Side-chain replacements in an antibody directed at an AraC family regulator

The starting design was an antibody Fv that rested both variable domains against a largely helical surface of a bacterial AraC family transcriptional regulator. Every complex was a predicted structure, and effects on binding were computed from its interface rather than measured. Residues were numbered sequentially along each chain.

Target sequence: MDKTIKTELGNIQKVKVEKMYFLYTEVANDPESQQAAWPQFEASFPSLTGRKMFGLDYDDRKAYRVCSLVLDQDEGETYGLDQFEFEGGDYMRLRLNFEPPKLYEMIGPAYGLLIGQYEDSIDWSLPFIEQYKAHNILDIMVPVKGEE

Starting design: VH: EVKLHQSGAELVNPGASVKISCKAPGYTFTIALIEWVKQRPGHGLEWIGEIIRPRGRKNYNEKFKDKATFTADTSSNTAYMQLSSLTSDDSAVYYCAKGRIIYWGQGTTVTVSS VL: DIELTQSPSSMYASLGERVTITCKASQDIYGFLNWFQQKPGKSPKTLIYHADELADGVPSRFSGSGSGQDYSLIISSLEFEDMGIYYCLQNFLFPFTFGGGTKLELK

Computed backbone of the complex, before any changes:
């Protein structure tokens, strides 16, 4: 039975992130590079309809990947992008539900809350994940070590 | 229990630099998030900034961006703050803190001689 | 910057008295508020974090409440060891900021 922790920013829940295949580009993980990467990445696709967008922040490489799930409709098309397999892992997920631009204002506080709460449990070999679920829904996830 | 241990008091000349250390002994993994705080009588407490080891990120209060420099040594599980171009206004007690300012170090007194 | 206005700036109270200290933020901080105590010559000791969470080892006579912009620290029955200066801190948005302090003295 999964625990759900309520906060003023939203609910925190332990989740298992399954294996995923991504089309991606990689940039430095500073805010400026990350912000610039999204429009360029999105322009690679003829349409964003149905695409599932993720940001992966790799501390150990000081890198950020803007990612989209590979879709059956792509039929192997890469659109000039790189592809990788993400193995998944155990994550603590905070689900933000705010109207933009307030949604984006909450990203910093969300990371601060999760890092502060789970600092000793974080698996620094895995990326932090931003999953863009909907216009007003953003999942912020930090990886946690397995039991023990 | 988390204990932060800071380096000892410093008496320094104007214009010099000082480097303060902050260590969490007994950890099996490195310090991930360290805040730095300045306290002077009559000026209250001021957040200087933070270092987040996992991302290598440093966030500075704009007031201190030209005064303070954060570094860390992962092999020794130690965070550092260097203060440069010291003046009498830099005489203060400096704290490190962990957990987004829940666990405090003991403080390091810096005195800049006149 | 988010300003924290702490009230009162100082007060006298008797042993056993209920003490309330308030902290008002200039904008909503979503419960990102800590309370800490500092005695002369000592490092700060966190009492409350996340507005209402009691820190480990802190006596249960301390409690925190509030949301949005308005937060309180409550000492249900003042003890001699509770003399000192109390501060609030917001850790919601950079730069993190502190209240001006409340000096609590024995009447």
């Amino acid at each position: 039975m999964d625990k759900t922790i309520k906060t003023e920013l939203g609910n925190i829940q332990k989740v298992k992130v399954e294996k995923m295949y991504f089309l991606y580009t990689e940039v430095a993980n500073d805010p400026e590079s990350q912000q610039a990467a999204w429009p360029q990445f999105e322009a690679s696709f003829p349409s964003l309809t149905g695409r599932k967008m993720f940001g992966l922040d790799y501390d150990d490489r000081k890198a950020y990947r803007v990612c989209s799930l590979v879709l059956d409709q792509d039929e192997g098309e890469t659109y000039g992008l790189d592809q990788f397999e993400f193995e998944g892992g155990d994550y603590m997920r905070l689900r933000l539900n705010f109207e933009p631009p307030k949604l984006y204002e909450m990203i910093g506080p969300a990371y601060g809350l999760l890092i502060g709460q789970y600092e000793d449990s974080i698996d620094w070999s895995l990326p932090f994940i931003e999953q863009y679920k909907a216009h007003n829904i953003l999942d912020i996830m930090v990886p946690v070590k397995g039991e023990e | 229990e988390v204990k932060l241990h800071q380096s000892g008091a410093e008496l320094v000349n104007p214009g010099a630099s000082v480097k303060i250390s902050c260590k969490a002994p007994g950890y099996t993994f490195t310090i991930a998030l360290i805040e730095w705080v300045k306290q002077r009588p009559g000026h209250g407490l001021e957040w200087i900034g933070e270092i987040i080891r996992p991302r290598g990120r440093k966030n500075y209060n704009e007031k201190f961006k030209d005064k303070a420099t954060f570094t860390a040594d992962t092999s020794s599980n130690t965070a550092y703050m260097q203060l440069s171009s010291l003046t009498s206004d830099d005489s203060a007690v400096y704290y490190c803190a962990k957990g987004r300012i829940i666990y405090w170090g003991q403080g390091t007194t810096v005195t800049v001689s006149s | 910057d988010i300003e924290l206005t702490q009230s009162p700036s100082s007060m006298y109270a008797s042993l056993g008295e209920r003490v309330t200290i308030t902290c008002k933020a200039s904008q909503d901080i979503y419960g990102f508020l800590n309370w800490f105590q500092q005695k002369p010559g000592k490092s700060p000791k966190t009492l409350i974090y996340h507005a209402d969470e009691l820190a480990d080892g802190v006596p249960s006579r301390f409690s925190g409440s509030g949301s949005g912009q308005d937060y309180s620290l409550i000492i249900s029955s003042l003890e001699f060891e509770d003399m000192g200066i109390y501060y609030c801190l917001q850790n919601f948005l950079f730069p993190f900021t502190f209240g001006g302090g409340t000096k609590l003295e024995l009447k």

The backbones of heavy-chain Ala32 and Leu33 hydrogen-bonded to target Glu119, which also formed a salt bridge with heavy-chain Lys98. Light-chain Tyr30, Phe32, Phe92 and Leu93 covered a hydrophobic patch made of target Leu9, Phe98, Met106, Pro109 and Leu113. Each round modified the best design so far, termed the parent sequence, and only improvements were carried forward.

In round 1, under heavy-chain Y27D, predicted binding was essentially preserved. Neither tyrosine nor aspartate made a lasting target contact at this CDR-H1 position, which probably explained the tolerance. The parent sequence was retained.

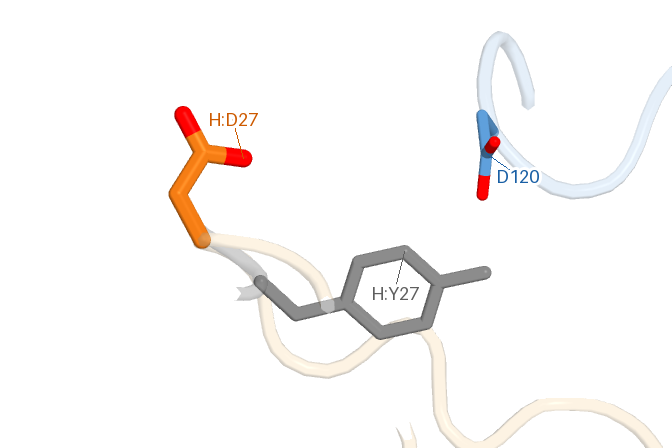
Heavy-chain Y27D near target Asp120, with the old side chain gray, the new one orange and target residues blue. Throughout, dashed lines are the polar contacts of just the one model drawn; the text goes by what most predictions agree on, which may be fewer bonds.

Round 2 combined heavy-chain R57G with light-chain L93F, and all told the variant was predicted to bind more weakly. The arginine had only grazed target Asn29 and Asp57, while the leucine had rested on target Pro109. Neither successor engaged the target, and the antibody shifted; either replacement could have been responsible.

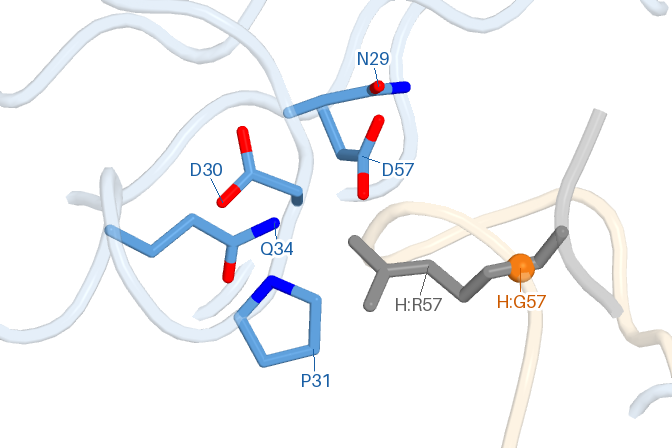
Heavy-chain R57G with target Asn29, Pro31 and Asp57.

In round 3, with heavy-chain I31R and P54K, predicted affinity fell sharply. The isoleucine had brushed target Glu119 and the proline had lain against target Trp124, but the variant could not be placed reliably. Two long cationic side chains may have suited this partly nonpolar site poorly.

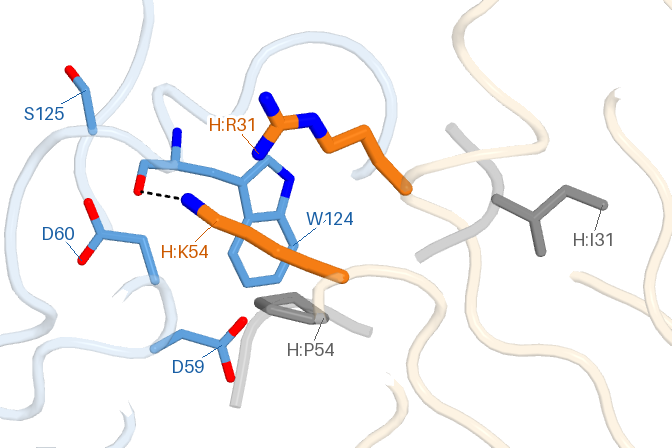
Heavy-chain I31R and P54K with target Asp59, Asp60 and Trp124.

Round 4 tested light-chain Y30E, for which the computed change in binding was a decrease. The tyrosine had contacted target Leu9, Phe98 and Met106 and hydrogen-bonded to target Lys102. Glutamate kept none of this, and light-chain Phe92 lost its packing as the antibody moved. A carboxylate was probably a poor substitute for a ring on this hydrophobic patch.

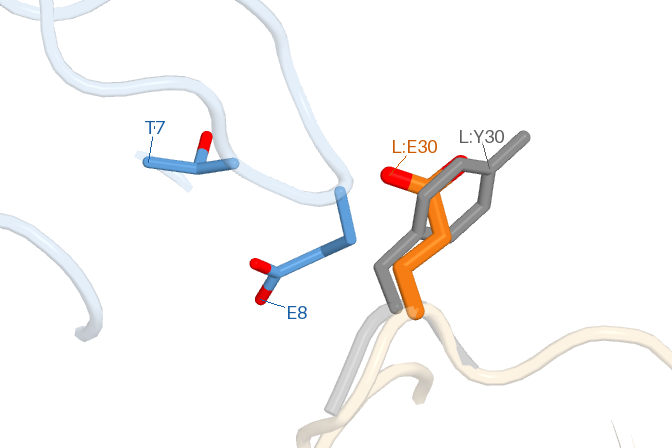
Light-chain Y30E with target Thr7 and Glu8, the parent superimposed on the new pose.

In round 5, under heavy-chain L33F and light-chain F92Y, modelled binding was impaired. Heavy-chain Phe33 still met target Ile115 and added target Gly112, but lost the backbone hydrogen bond to target Glu119. Light-chain Tyr92 kept its predecessor's contacts with target Met106 and Pro109. The lost bond was a plausible cause, although a cost from the added hydroxyl could not be excluded.

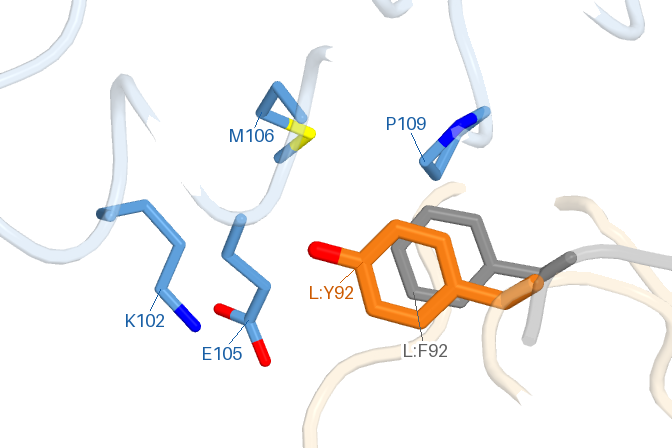
Light-chain F92Y with target Lys102, Glu105, Met106 and Pro109.

Round 6 paired heavy-chain F29Y and I52L, and the variant was predicted to bind more strongly, becoming the parent sequence. Heavy-chain position 29 gave up its contact with target Asp120, but the new leucine settled against target Ile115 and Trp124, where isoleucine had found no stable partner. Leucine's different branching may have fitted this surface better, though neither replacement was tested alone.

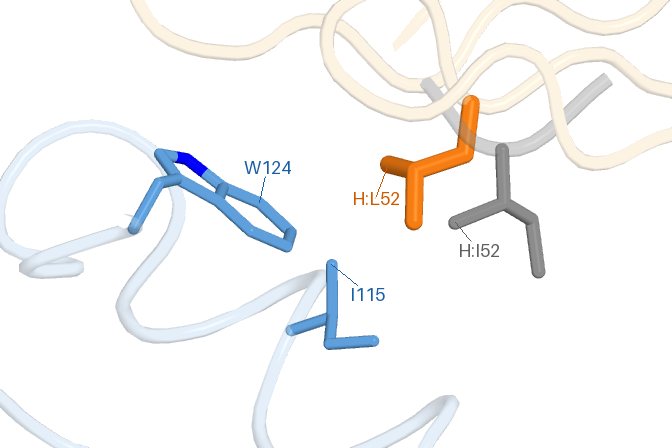
Heavy-chain I52L with target Ile115 and Trp124.

In round 7, with heavy-chain I31Y and light-chain L93Y, predicted affinity dropped steeply. Heavy-chain position 31 remained unengaged, while light-chain position 93 exchanged packing against target Pro109 for a hydrogen bond to target Glu105. The antibody shifted, separating heavy-chain Leu33 from target Glu119 and light-chain Tyr30 from target Leu9 and Phe98. The new interactions apparently did not repay these losses.

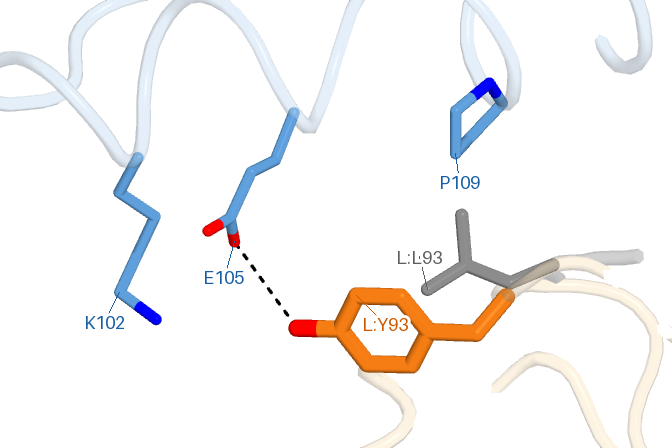
Light-chain L93Y with target Lys102, Glu105 and Pro109.

Round 8 introduced heavy-chain I31L and light-chain Y30S, giving a large decrease in computed binding. The leucine merely skimmed target Glu119. The serine lost tyrosine's contacts with target Leu9, Phe98 and Met106, and light-chain Phe32 also lost packing in the shifted complex. Together with round 4, this suggested that the tyrosine ring helped seat the light chain.

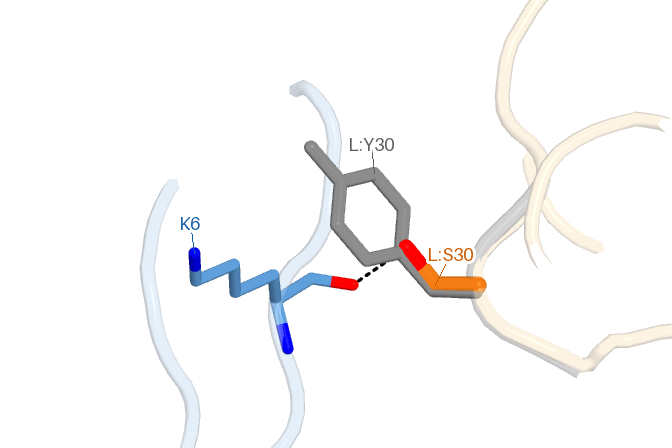
Light-chain Y30S with target Lys6, the parent superimposed on the new pose.

In round 9, under heavy-chain R57S, predicted binding was severely impaired. In the current parent sequence, this CDR-H2 arginine formed salt bridges with target Asp57 and Asp59. Short, neutral serine reached neither, and the antibody moved, suggesting that charge pairing helped hold the loop in place.

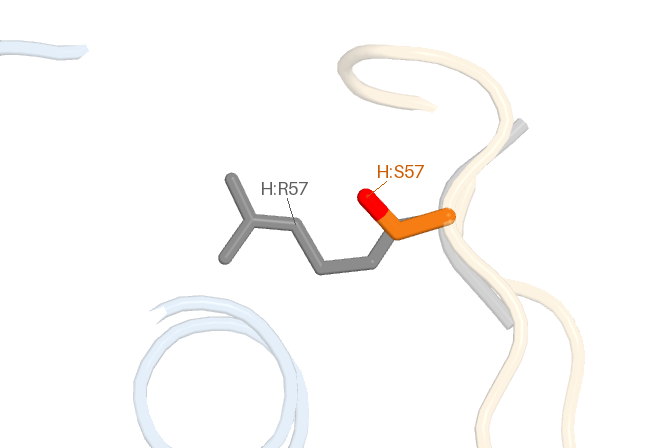
Heavy-chain R57S, the parent superimposed on the new pose, with no target residue near enough to draw.

Round 10 combined heavy-chain L52F and R57N, and overall the variant was expected to bind about as well as the parent sequence, which was kept. The phenylalanine retained target Ile115 and traded target Trp124 for Tyr111. The asparagine lost the salt bridges and only brushed target Pro31, but heavy-chain Arg55 now paired with target Asp57, perhaps compensating.

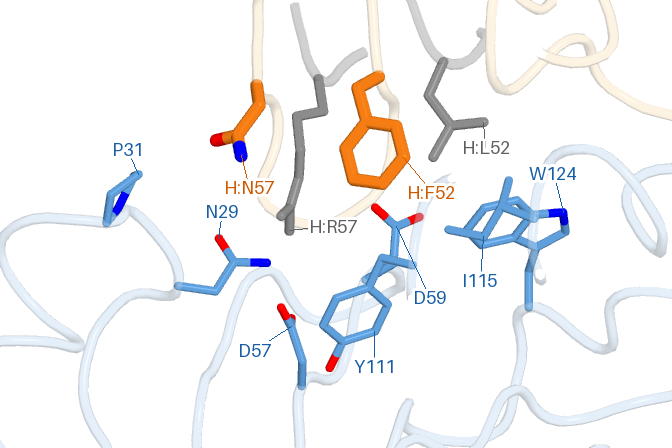
Heavy-chain L52F and R57N with target Asp57, Asp59, Tyr111, Ile115 and Trp124.

In round 11, with heavy-chain I31E and R57A, predicted affinity went down markedly. Alanine abolished the arginine's salt bridges, and no substitute bridge appeared. The glutamate, like the isoleucine before it, held no contact, though adding negative charge near an acidic surface may have compounded the loss.

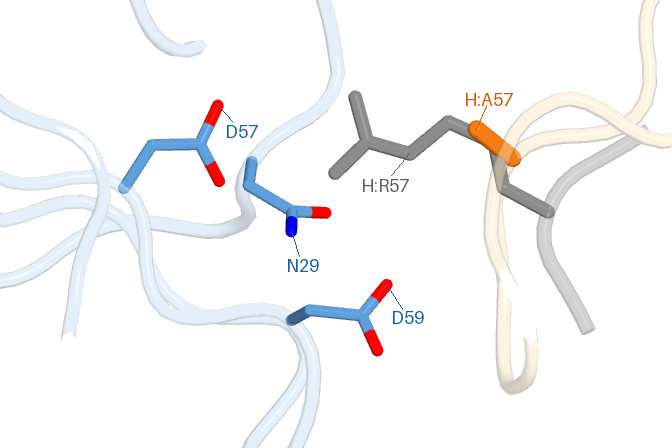
Heavy-chain R57A with target Asn29, Asp57 and Asp59.

Round 12 tested heavy-chain I31L and I102G, with no appreciable change in computed binding, and neither was retained. The leucine came into marginal contact with target Glu119, while heavy-chain position 102 was unengaged before and after. This tolerance pointed to light-chain Y30S as the likelier cause of the loss in round 8.

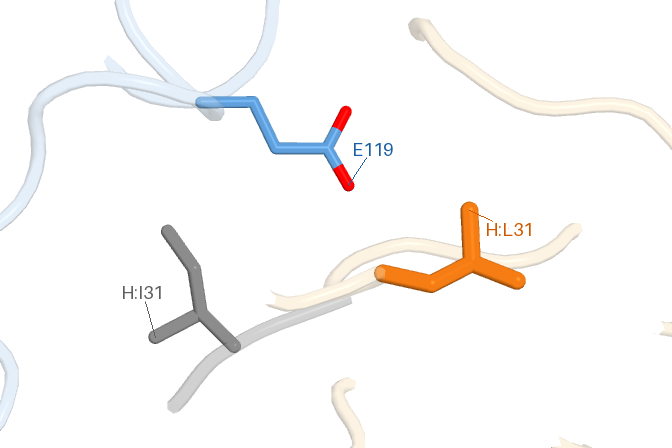
Heavy-chain I31L with target Glu119, the parent superimposed on the new pose.

In round 13, under heavy-chain R57G alone, modelled binding was impaired. The salt bridges to target Asp57 and Asp59 again disappeared, while heavy-chain Pro54 gained packing against target Ile115 and Trp124. That gain may partly explain why glycine cost less than serine.

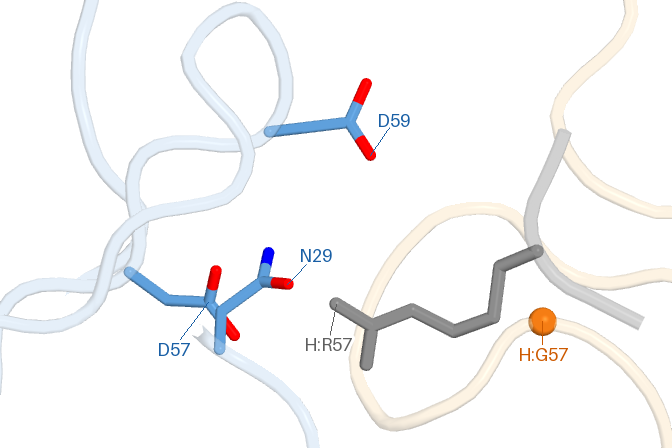
Heavy-chain R57G with target Asn29, Asp57 and Asp59.

Round 14 introduced light-chain F32N, and the variant was predicted to bind far more weakly. The phenylalanine had nestled among target Leu9, Pro109 and Leu113. The smaller, polar asparagine held none of them, and the antibody adopted a different pose, consistent with the ring being a hydrophobic anchor.

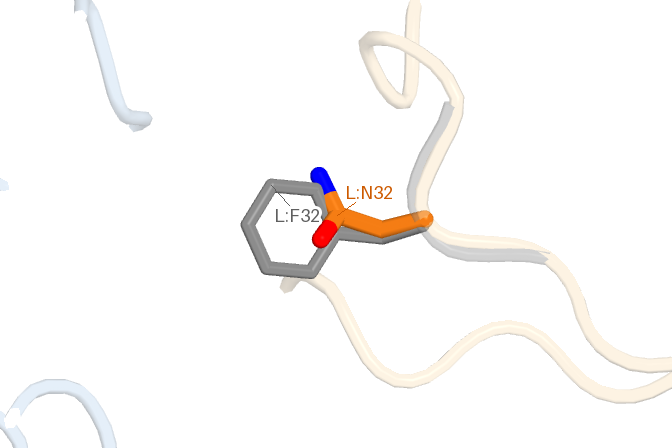
Light-chain F32N, the parent superimposed on the new pose, with no target residue near enough to draw.

In round 15, with light-chain E53N, predicted affinity rose, and the variant became the parent sequence. The glutamate had lacked a stable partner, whereas asparagine hydrogen-bonded to the backbone of target Lys6. An amide can donate a hydrogen bond where a carboxylate cannot, which may explain the preference. Elsewhere, heavy-chain Arg55 paired with target Asp57, while light-chain Tyr30 left target Leu9 and light-chain Leu93 left target Pro109.

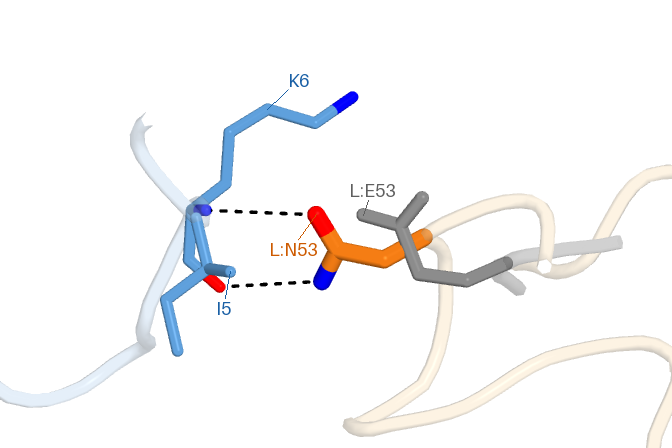
Light-chain E53N with target Ile5 and Lys6.

Round 16 combined heavy-chain L33I with the reversal light-chain N53E, and computed binding decreased. Isoleucine met target Ile115 as leucine had, but glutamate forfeited the bond to target Lys6, and light-chain Tyr49 parted from target Ile5. Given round 15, the reversal was the likelier cause.

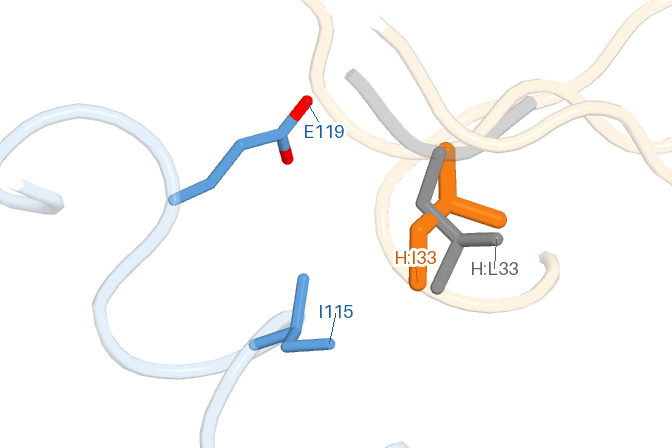
Heavy-chain L33I with target Ile115 and Glu119.

In round 17, under heavy-chain T28K and light-chain D52N, predicted binding improved, and both replacements were kept. Heavy-chain position 28 had no persistent contact before or after, and light-chain position 52 still only grazed target Lys6. Heavy-chain Arg53 took over from heavy-chain Pro54 against target Trp124. The contacts did not explain the gain, although a more positive antibody may have suited the acidic target.

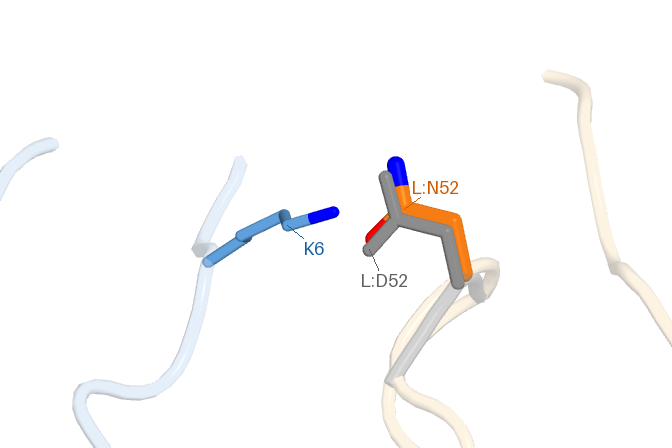
Light-chain D52N with target Lys6.

The round 17 variant was the best overall, with predicted binding far stronger than that of the starting design and a confidently modelled interface. It carried heavy-chain T28K, F29Y and I52L, and light-chain D52N and E53N.

Final design: VH: EVKLHQSGAELVNPGASVKISCKAPGYKYTIALIEWVKQRPGHGLEWIGEILRPRGRKNYNEKFKDKATFTADTSSNTAYMQLSSLTSDDSAVYYCAKGRIIYWGQGTTVTVSS VL: DIELTQSPSSMYASLGERVTITCKASQDIYGFLNWFQQKPGKSPKTLIYHANNLADGVPSRFSGSGSGQDYSLIISSLEFEDMGIYYCLQNFLFPFTFGGGTKLELK

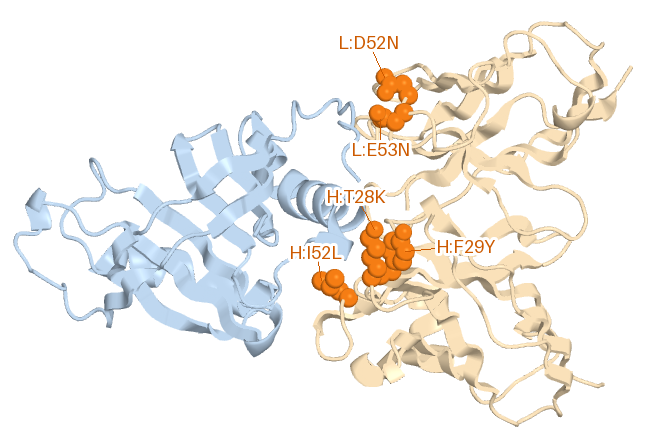
The final complex, with the target pale blue, the antibody pale orange and side chains differing from the start as orange spheres.

Taken together, the predictions favored aromatic side chains at light-chain positions 30 and 32, which joined light-chain Phe92 in covering target Leu9, Phe98, Met106, Pro109 and Leu113. They also favored a neutral amide at light-chain position 53, facing the target Lys6 backbone. On the heavy chain, the preferred arrangement placed a hydrophobic residue such as leucine at position 52 against target Ile115 and Trp124, and arginine at position 57 beside target Asp57 and Asp59. Target Glu119 remained held by heavy-chain Lys98 and the backbones of heavy-chain Ala32 and Leu33.

The predictions disfavored small polar or acidic residues in place of the light-chain rings at positions 30 and 32, and removal of heavy-chain Arg57 without a substitute salt bridge. Aromatics at light-chain position 93 and replacements of heavy-chain Leu33 also appeared best avoided, although these were tested only alongside other changes.